Client: This site on a metal-dependent transcriptional regulator from Bacillota mixes charged side chains with aromatic and sulfur-containing ones, across helices and loops. How can an antibody Fv cover the greasy parts while satisfying the polar ones?

Target: MLHREFAEENYLEAIYILSLEKDEVRNMDLANYLEYKRPTVTRMLKKLENKGLIIYGEDKIIRLTEESKIFCEKMYARHKYLTDAFIRLGID

Starting Fv: VH: EVQLVESGGGVVQPGGSLRLSCVASGFTFSKSGMNWVRQAPGKGLEWVAFVSADGSRKYYAESVRGRFTISRDDSKNTVFLQMDSLRPEDTAIYYCAKQKGAFLFSIRPGRLAHWGQGTLVTVSS VL: QSALTQPASVSGSPGQSITISCTGTTSDVGKLKSVSWYQQHPGKAPKAIIFDVDNEPSGISNRFSGSKFGNTASLTISGLQAEDEADYYCAANADPTTLLFGGGTKVTVL

Backbone model:
Amino acid sequence: MLHREFAEENYLEAIYILSLEKDEVRNMDLANYLEYKRPTVTRMLKKLENKGLIIYGEDKIIRLTEESKIFCEKMYARHKYLTDAFIRLGID
Amino acid sequence: EVQLVESGGGVVQPGGSLRLSCVASGFTFSKSGMNWVRQAPGKGLEWVAFVSADGSRKYYAESVRGRFTISRDDSKNTVFLQMDSLRPEDTAIYYCAKQKGAFLFSIRPGRLAHWGQGTLVTVSS
Amino acid sequence: QSALTQPASVSGSPGQSITISCTGTTSDVGKLKSVSWYQQHPGKAPKAIIFDVDNEPSGISNRFSGSKFGNTASLTISGLQAEDEADYYCAANADPTTLLFGGGTKVTVL
Repeated sequence: MLHREFAEENYLEAIYILSLEKDEVRNMDLANYLEYKRPTVTRMLKKLENKGLIIYGEDKIIRLTEESKIFCEKMYARHKYLTDAFIRLGID
Repeated sequence: EVQLVESGGGVVQPGGSLRLSCVASGFTFSKSGMNWVRQAPGKGLEWVAFVSADGSRKYYAESVRGRFTISRDDSKNTVFLQMDSLRPEDTAIYYCAKQKGAFLFSIRPGRLAHWGQGTLVTVSS
Repeated sequence: QSALTQPASVSGSPGQSITISCTGTTSDVGKLKSVSWYQQHPGKAPKAIIFDVDNEPSGISNRFSGSKFGNTASLTISGLQAEDEADYYCAANADPTTLLFGGGTKVTVL
């Protein structure tokens, strides 16, 4: 089982969110979204690719692996469920 | 450009109440967690409170639990800190801070990317 | 005493490198999974310098870098300049619901 650091999960979430708005997510899109220097983002992308969490090919398009996409979709679905439950109960 | 503007500070007697506001601009407010951090005169930084982006999680420092309430109004791009039962040790500059991180997974306080200039709260008799 | 221990002060001459330490003093805090660093000049609001141990925000000088070994995180300022004279705070989570700041380190440029 792969161990993911808190920072790594934030990058996967950012890639997921950007992929909902863009067909092609690139380093510059991620760096601008996260407000990090490009070398910082490049370093993390290599780490994520080495862990099998993303695919970062010769076309420089960042893609989530199926495992990572499932992780992000589960977190998104869980968030939506909790938010809907709070609204029904009148909880902010 | 991200901007955070705190207001509502002032002088109040022990046992009194104040409500701080922080109006945000330059980012999608509903996707960011927000924090309050205070600094007593001549002292270090002390985290006070956090509210998650969707408002579902609110956390407090033990020193203020039960007396302070954080809230947000996304329609006004504003985060609030209601401070009740104020004590002299609550005297501080109160900063509003925008949390860094993607909306869906940022459920804990930390990574304070942008800070306001602060509002002074003085609790004295 | 803070669960995150920083030296009270660190000094250096212009052009030198200095390092500020931040050590977790309990086993839970000592994991330092998500350490941030903040700079504060007198009378000013804090400004973020480093996130998540070594992630460098846009607009922050390349002279600032972060690292971690064991239960100690470090902020390194290379090519020390007069404008680096300020207070520096580390922050980390004690648990998933709380954030802690170190006591702060005053950097003096000689």

Consultant: Every structure and effect here comes from a model's assessment of the interface, not from measurement. HC and LC mark the binder's heavy and light chains, unprefixed residues are the target's, and numbering is sequential along each chain. Initially, CDR-H3 lies by E13 and M75, while CDR-L2 follows the E35 to K37 loop.

Client: What do HC S56->I, K100->R and A102->N do?

Consultant: Predicted affinity falls, so the starting design stays. HC I56 still rests on F86, and HC N102 only grazes the target. HC R100 trades lysine's hydrogen bond to the L34 backbone for one to Y36, possibly a poor exchange.

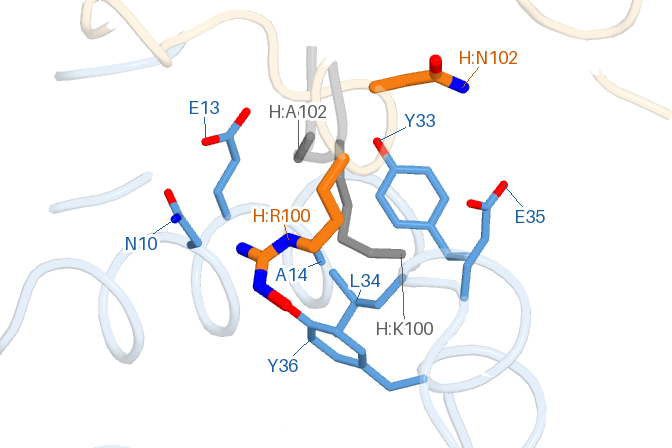
HC K100->R and A102->N near Y33, L34 and Y36, with old side chains gray, new ones orange and target residues blue. Throughout, dashed lines are the polar contacts of just the one model drawn; some don't hold up in repeat predictions, and the text doesn't count them.

Client: And HC F105->W with LC N55->M and E56->Y?

Consultant: Computed binding goes up, and all three carry forward. HC W105 adds C72 and H79 to its packing against E13 and M75. LC M55 replaces a hydrogen bond to Y11 with packing on Y11 and M44. LC Y56 gives up the K37 salt bridge but keeps the backbone pairing. Burying more nonpolar surface plausibly outweighs the lost polar bonds.

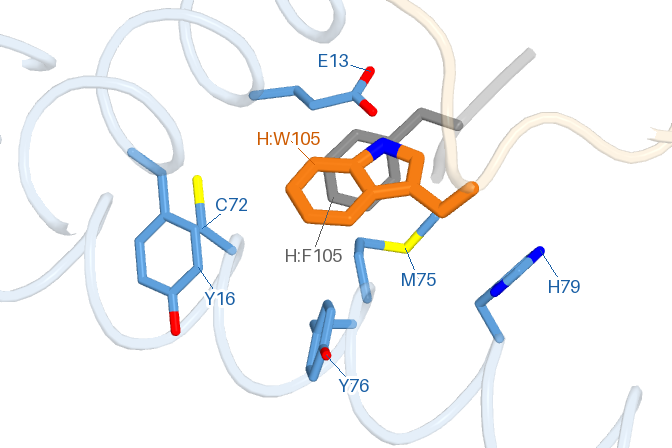
HC F105->W beside E13, C72, M75 and H79.

Client: What about HC W105->F with LC Y56->L?

Consultant: Predicted affinity decreases sharply. The smaller HC F105 packs against E13 alone. LC L56 holds on to K37, but nearby LC S58 and LC N62 lose hydrogen bonds to that loop, so either patch could be responsible.

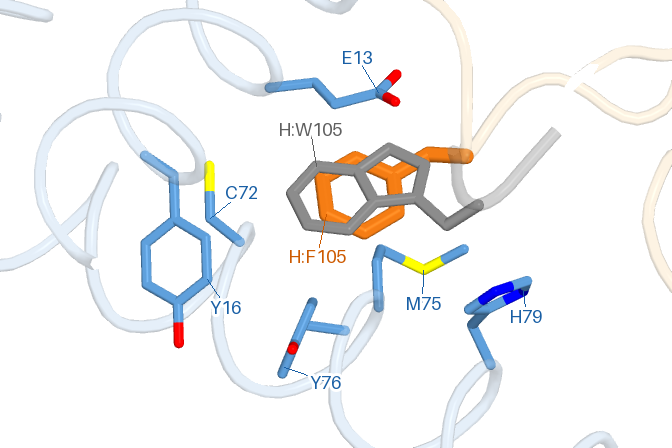
HC W105->F beside E13, C72, M75 and H79.

Client: How do HC A102->P, F103->Q and S106->N fare?

Consultant: Predicted affinity rises, making this the best design so far. HC P102 settles against Y33, and HC L104 now reaches I17 and Y76. HC Q103 loses its predecessor's packing on N10, and HC N106 merely skims the surface. Proline may stiffen CDR-H3 into a suitable shape, though its contribution isn't isolated.

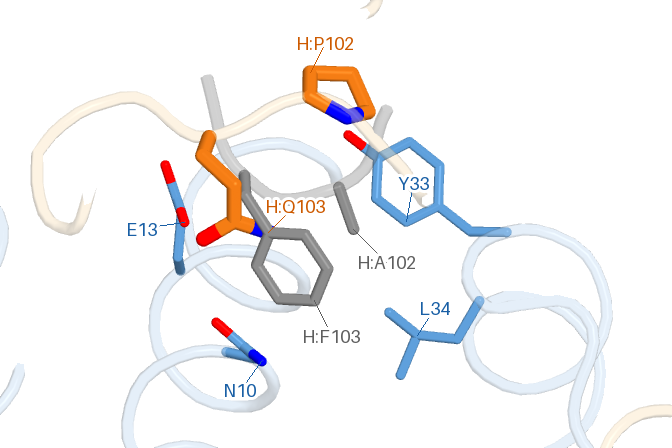
HC A102->P and F103->Q near N10, E13 and Y33.

Client: Suppose we add HC W105->F with LC M55->F and P57->L?

Consultant: Computed binding goes down steeply. All three new side chains find packing partners, so their contacts explain little. Elsewhere, HC L104 leaves I17 and HC R111 loses its hydrogen bond to N10, suggesting a shifted CDR-H3.

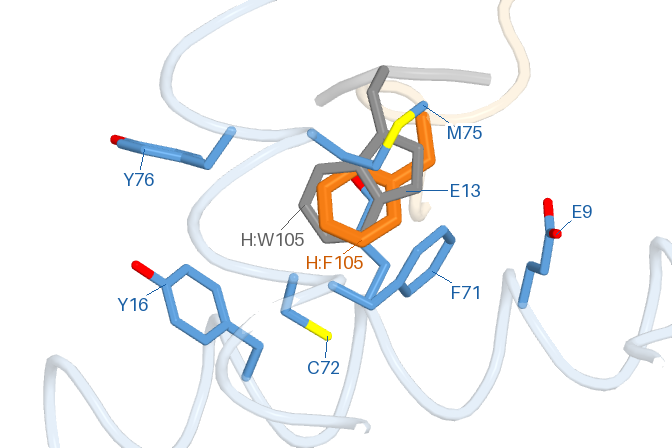
HC W105->F among E13, F71, C72, M75 and Y76.

Client: What happens with LC D52->S and Y56->F?

Consultant: Predicted affinity falls a long way. LC D52 normally sits against A7, and LC Y56 against K37. The mutations remove a charge and a hydroxyl, but the mutant's placement is too uncertain to say which contacts change.

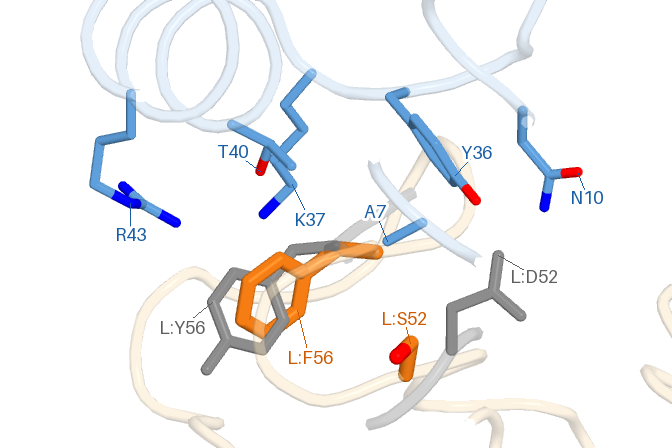
LC Y56->F and D52->S with A7, K37 and T40.

Client: And LC D52->S alongside HC N106->Q and I107->F?

Consultant: There is a large decrease in predicted affinity. Neither HC position engages the target much, before or after. LC S52 nearly loses touch with A7, and the bond from HC R111 to N10 disappears. The aspartate may matter, although it never changes alone.

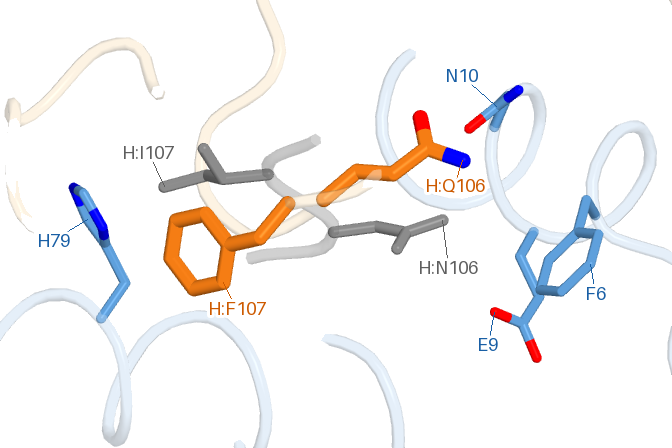
HC N106->Q and I107->F near F6, E9, N10 and H79.

Client: What comes of HC K100->L, W105->F and I107->P?

Consultant: Computed binding stays about level, and the best design so far stands. HC L100 loses the L34 hydrogen bond but packs against E35 and Y36, while HC P107 makes no lasting contact. HC F105 keeps tryptophan's packing partners and adds backbone bonds to E13 and R78, so phenylalanine can apparently serve in this setting.

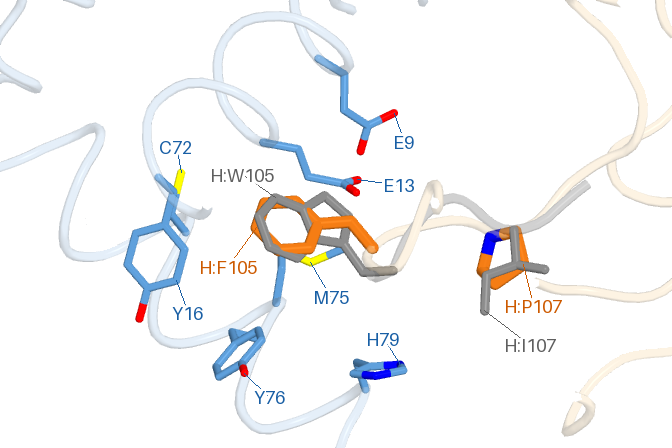
HC W105->F and I107->P with E13, M75, Y76 and H79.

Client: How about HC L104->I and R108->V with LC Y56->H?

Consultant: Predicted affinity falls sharply. Beforehand, HC L104 lies against I17 and Y76, HC R108 against F6, and LC Y56 against K37. Two beta-branched residues might distort CDR-H3, but the model cannot place this mutant reliably, so that is conjecture.

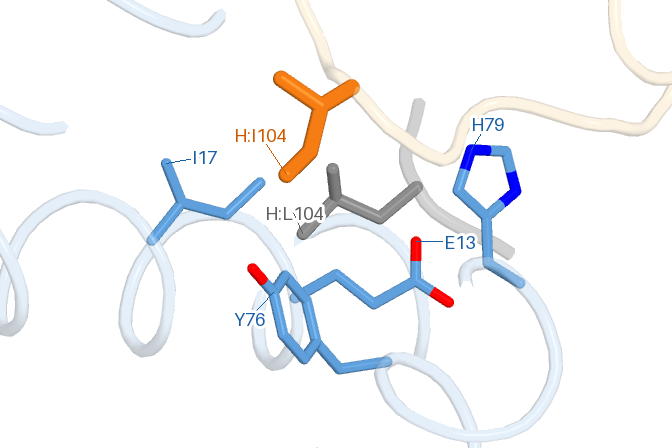
HC L104->I with E13, I17, Y76 and H79.

Client: What follows from HC G101->E and R111->K?

Consultant: Predicted affinity increases, and both mutations are kept. HC K111 bonds to N10 as arginine does, and HC E101 only brushes Y33 and L34, where glycine has no stable contact. These contacts don't explain the gain; replacing glycine perhaps restrains the loop.

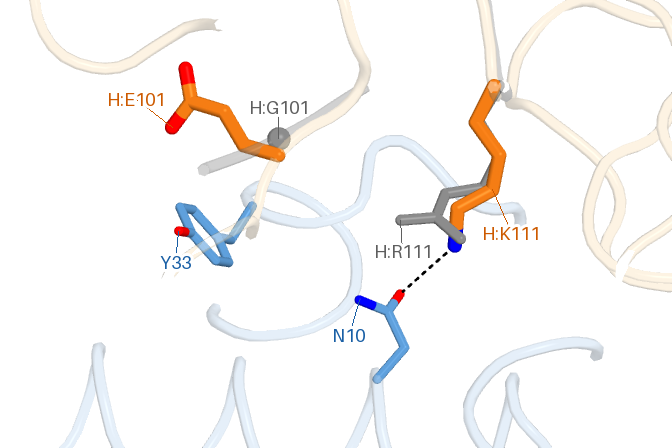
HC R111->K and G101->E near N10 and Y33.

Client: And HC L104->V with LC D54->H and S58->Q?

Consultant: Computed binding goes down. HC V104 retains its backbone bonds and LC Q58 adds contacts along the target loop. However, LC H54 offers R43 a hydrogen bond in place of a salt bridge, and HC P102 slips off I17. The lost charge pairing is one plausible cause.

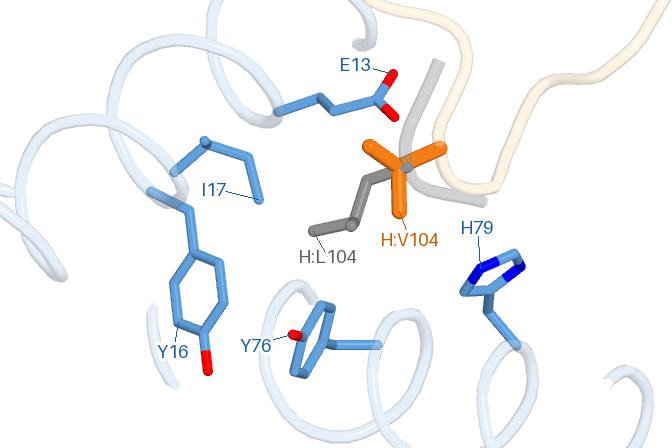
HC L104->V beside E13, I17, Y76 and H79.

Client: What do HC P102->E and W105->F do with LC M55->N?

Consultant: Predicted affinity decreases greatly. HC E102 forfeits proline's packing on E13, A14, I17 and Y33 and its backbone bond to N10, while bringing a negative charge near E13. LC N55 regains the Y11 hydrogen bond but abandons M44. Both losses suggest that these spots suit nonpolar side chains. HC F105 remains well packed.

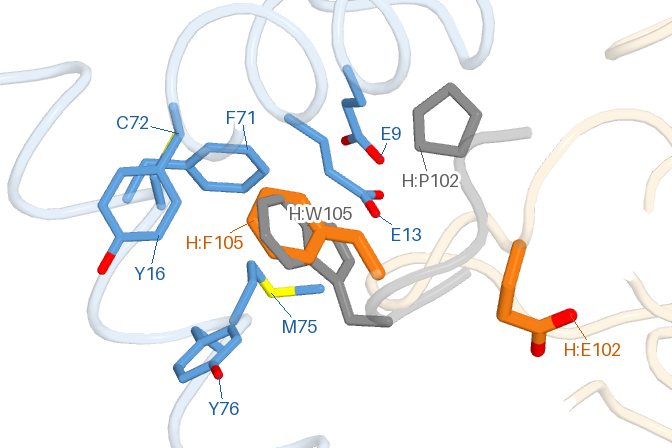
HC W105->F and P102->E with E13, F71, M75 and Y76.

Client: What about HC W105->F with LC M55->F and Y56->E?

Consultant: Computed binding goes far down. LC E56 restores the K37 salt bridge and both phenylalanines pack, yet CDR-H3 loses hydrogen bonds to N10, and HC L104 parts from I17. A rigid ring may fit less easily than flexible LC M55, but the effects can't be separated.

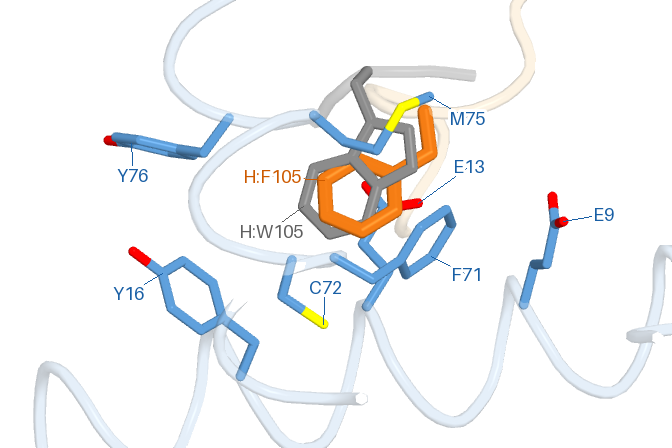
HC W105->F near E13, Y16, F71 and C72.

Client: How does HC L104->S with LC P57->L turn out?

Consultant: Predicted affinity is essentially unchanged, so neither is adopted. HC S104 sheds the packing on I17 and Y76 but preserves backbone bonds to E13 and H79. LC L57 lies closer against E35 and Y36 than proline does. Either that compensates, or the HC L104 side chain is dispensable.

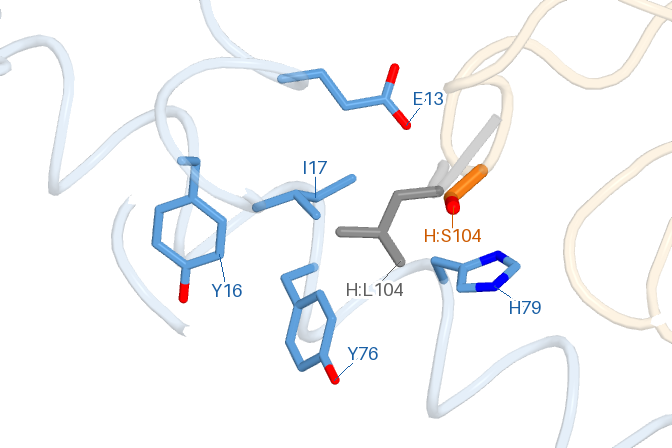
HC L104->S beside E13, I17, Y76 and H79.

Client: And HC R108->V with LC P57->W?

Consultant: This mutant's predicted affinity falls. LC W57 gains packing on E35, but neighboring LC S58 loses its bond to the Y36 backbone. The short HC V108 no longer reaches F6. Either loss could contribute.

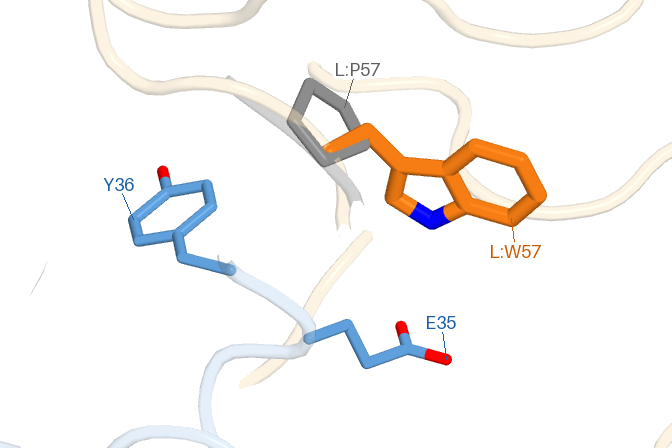
LC P57->W next to E35 and Y36.

Client: Which design is best overall?

Consultant: The one combining HC G101->E, A102->P, F103->Q, F105->W, S106->N and R111->K with LC N55->M and E56->Y. Its predicted affinity is far above the starting design's, and its interface is modelled with confidence.

Final Fv: VH: EVQLVESGGGVVQPGGSLRLSCVASGFTFSKSGMNWVRQAPGKGLEWVAFVSADGSRKYYAESVRGRFTISRDDSKNTVFLQMDSLRPEDTAIYYCAKQKEPQLWNIRPGKLAHWGQGTLVTVSS VL: QSALTQPASVSGSPGQSITISCTGTTSDVGKLKSVSWYQQHPGKAPKAIIFDVDMYPSGISNRFSGSKFGNTASLTISGLQAEDEADYYCAANADPTTLLFGGGTKVTVL

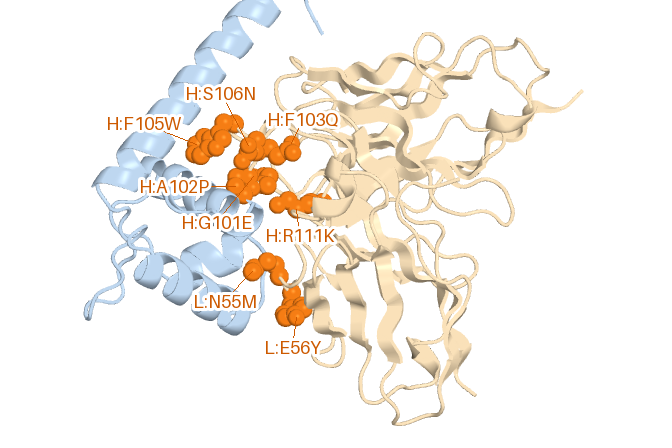
The whole final complex, with the target pale blue, the binder pale orange and side chains that differ from the start as orange spheres.

Client: So what does this target want from a binder?

Consultant: The predictions favor nonpolar packing framed by backbone hydrogen bonds, though grouped mutations make each assignment an inference. In CDR-H3, that means compact HC P102 against A14, I17 and Y33, an aromatic like HC W105 against C72, M75 and Y76, and long HC R108 reaching F6. At HC L104, backbone bonding may matter more than the side chain.

In CDR-L2, they favor flexible, nonpolar LC M55 by Y11 and M44, LC Y56 along K37, acidic LC D54 opposite R43, and LC D52 by A7. Avoid replacing LC D52, LC M55 or LC Y56, since every mutant doing so shows a large fall in predicted affinity. Be wary of an acid in place of HC P102, and of added bulk that gains local contacts while disturbing its neighbors' bonds.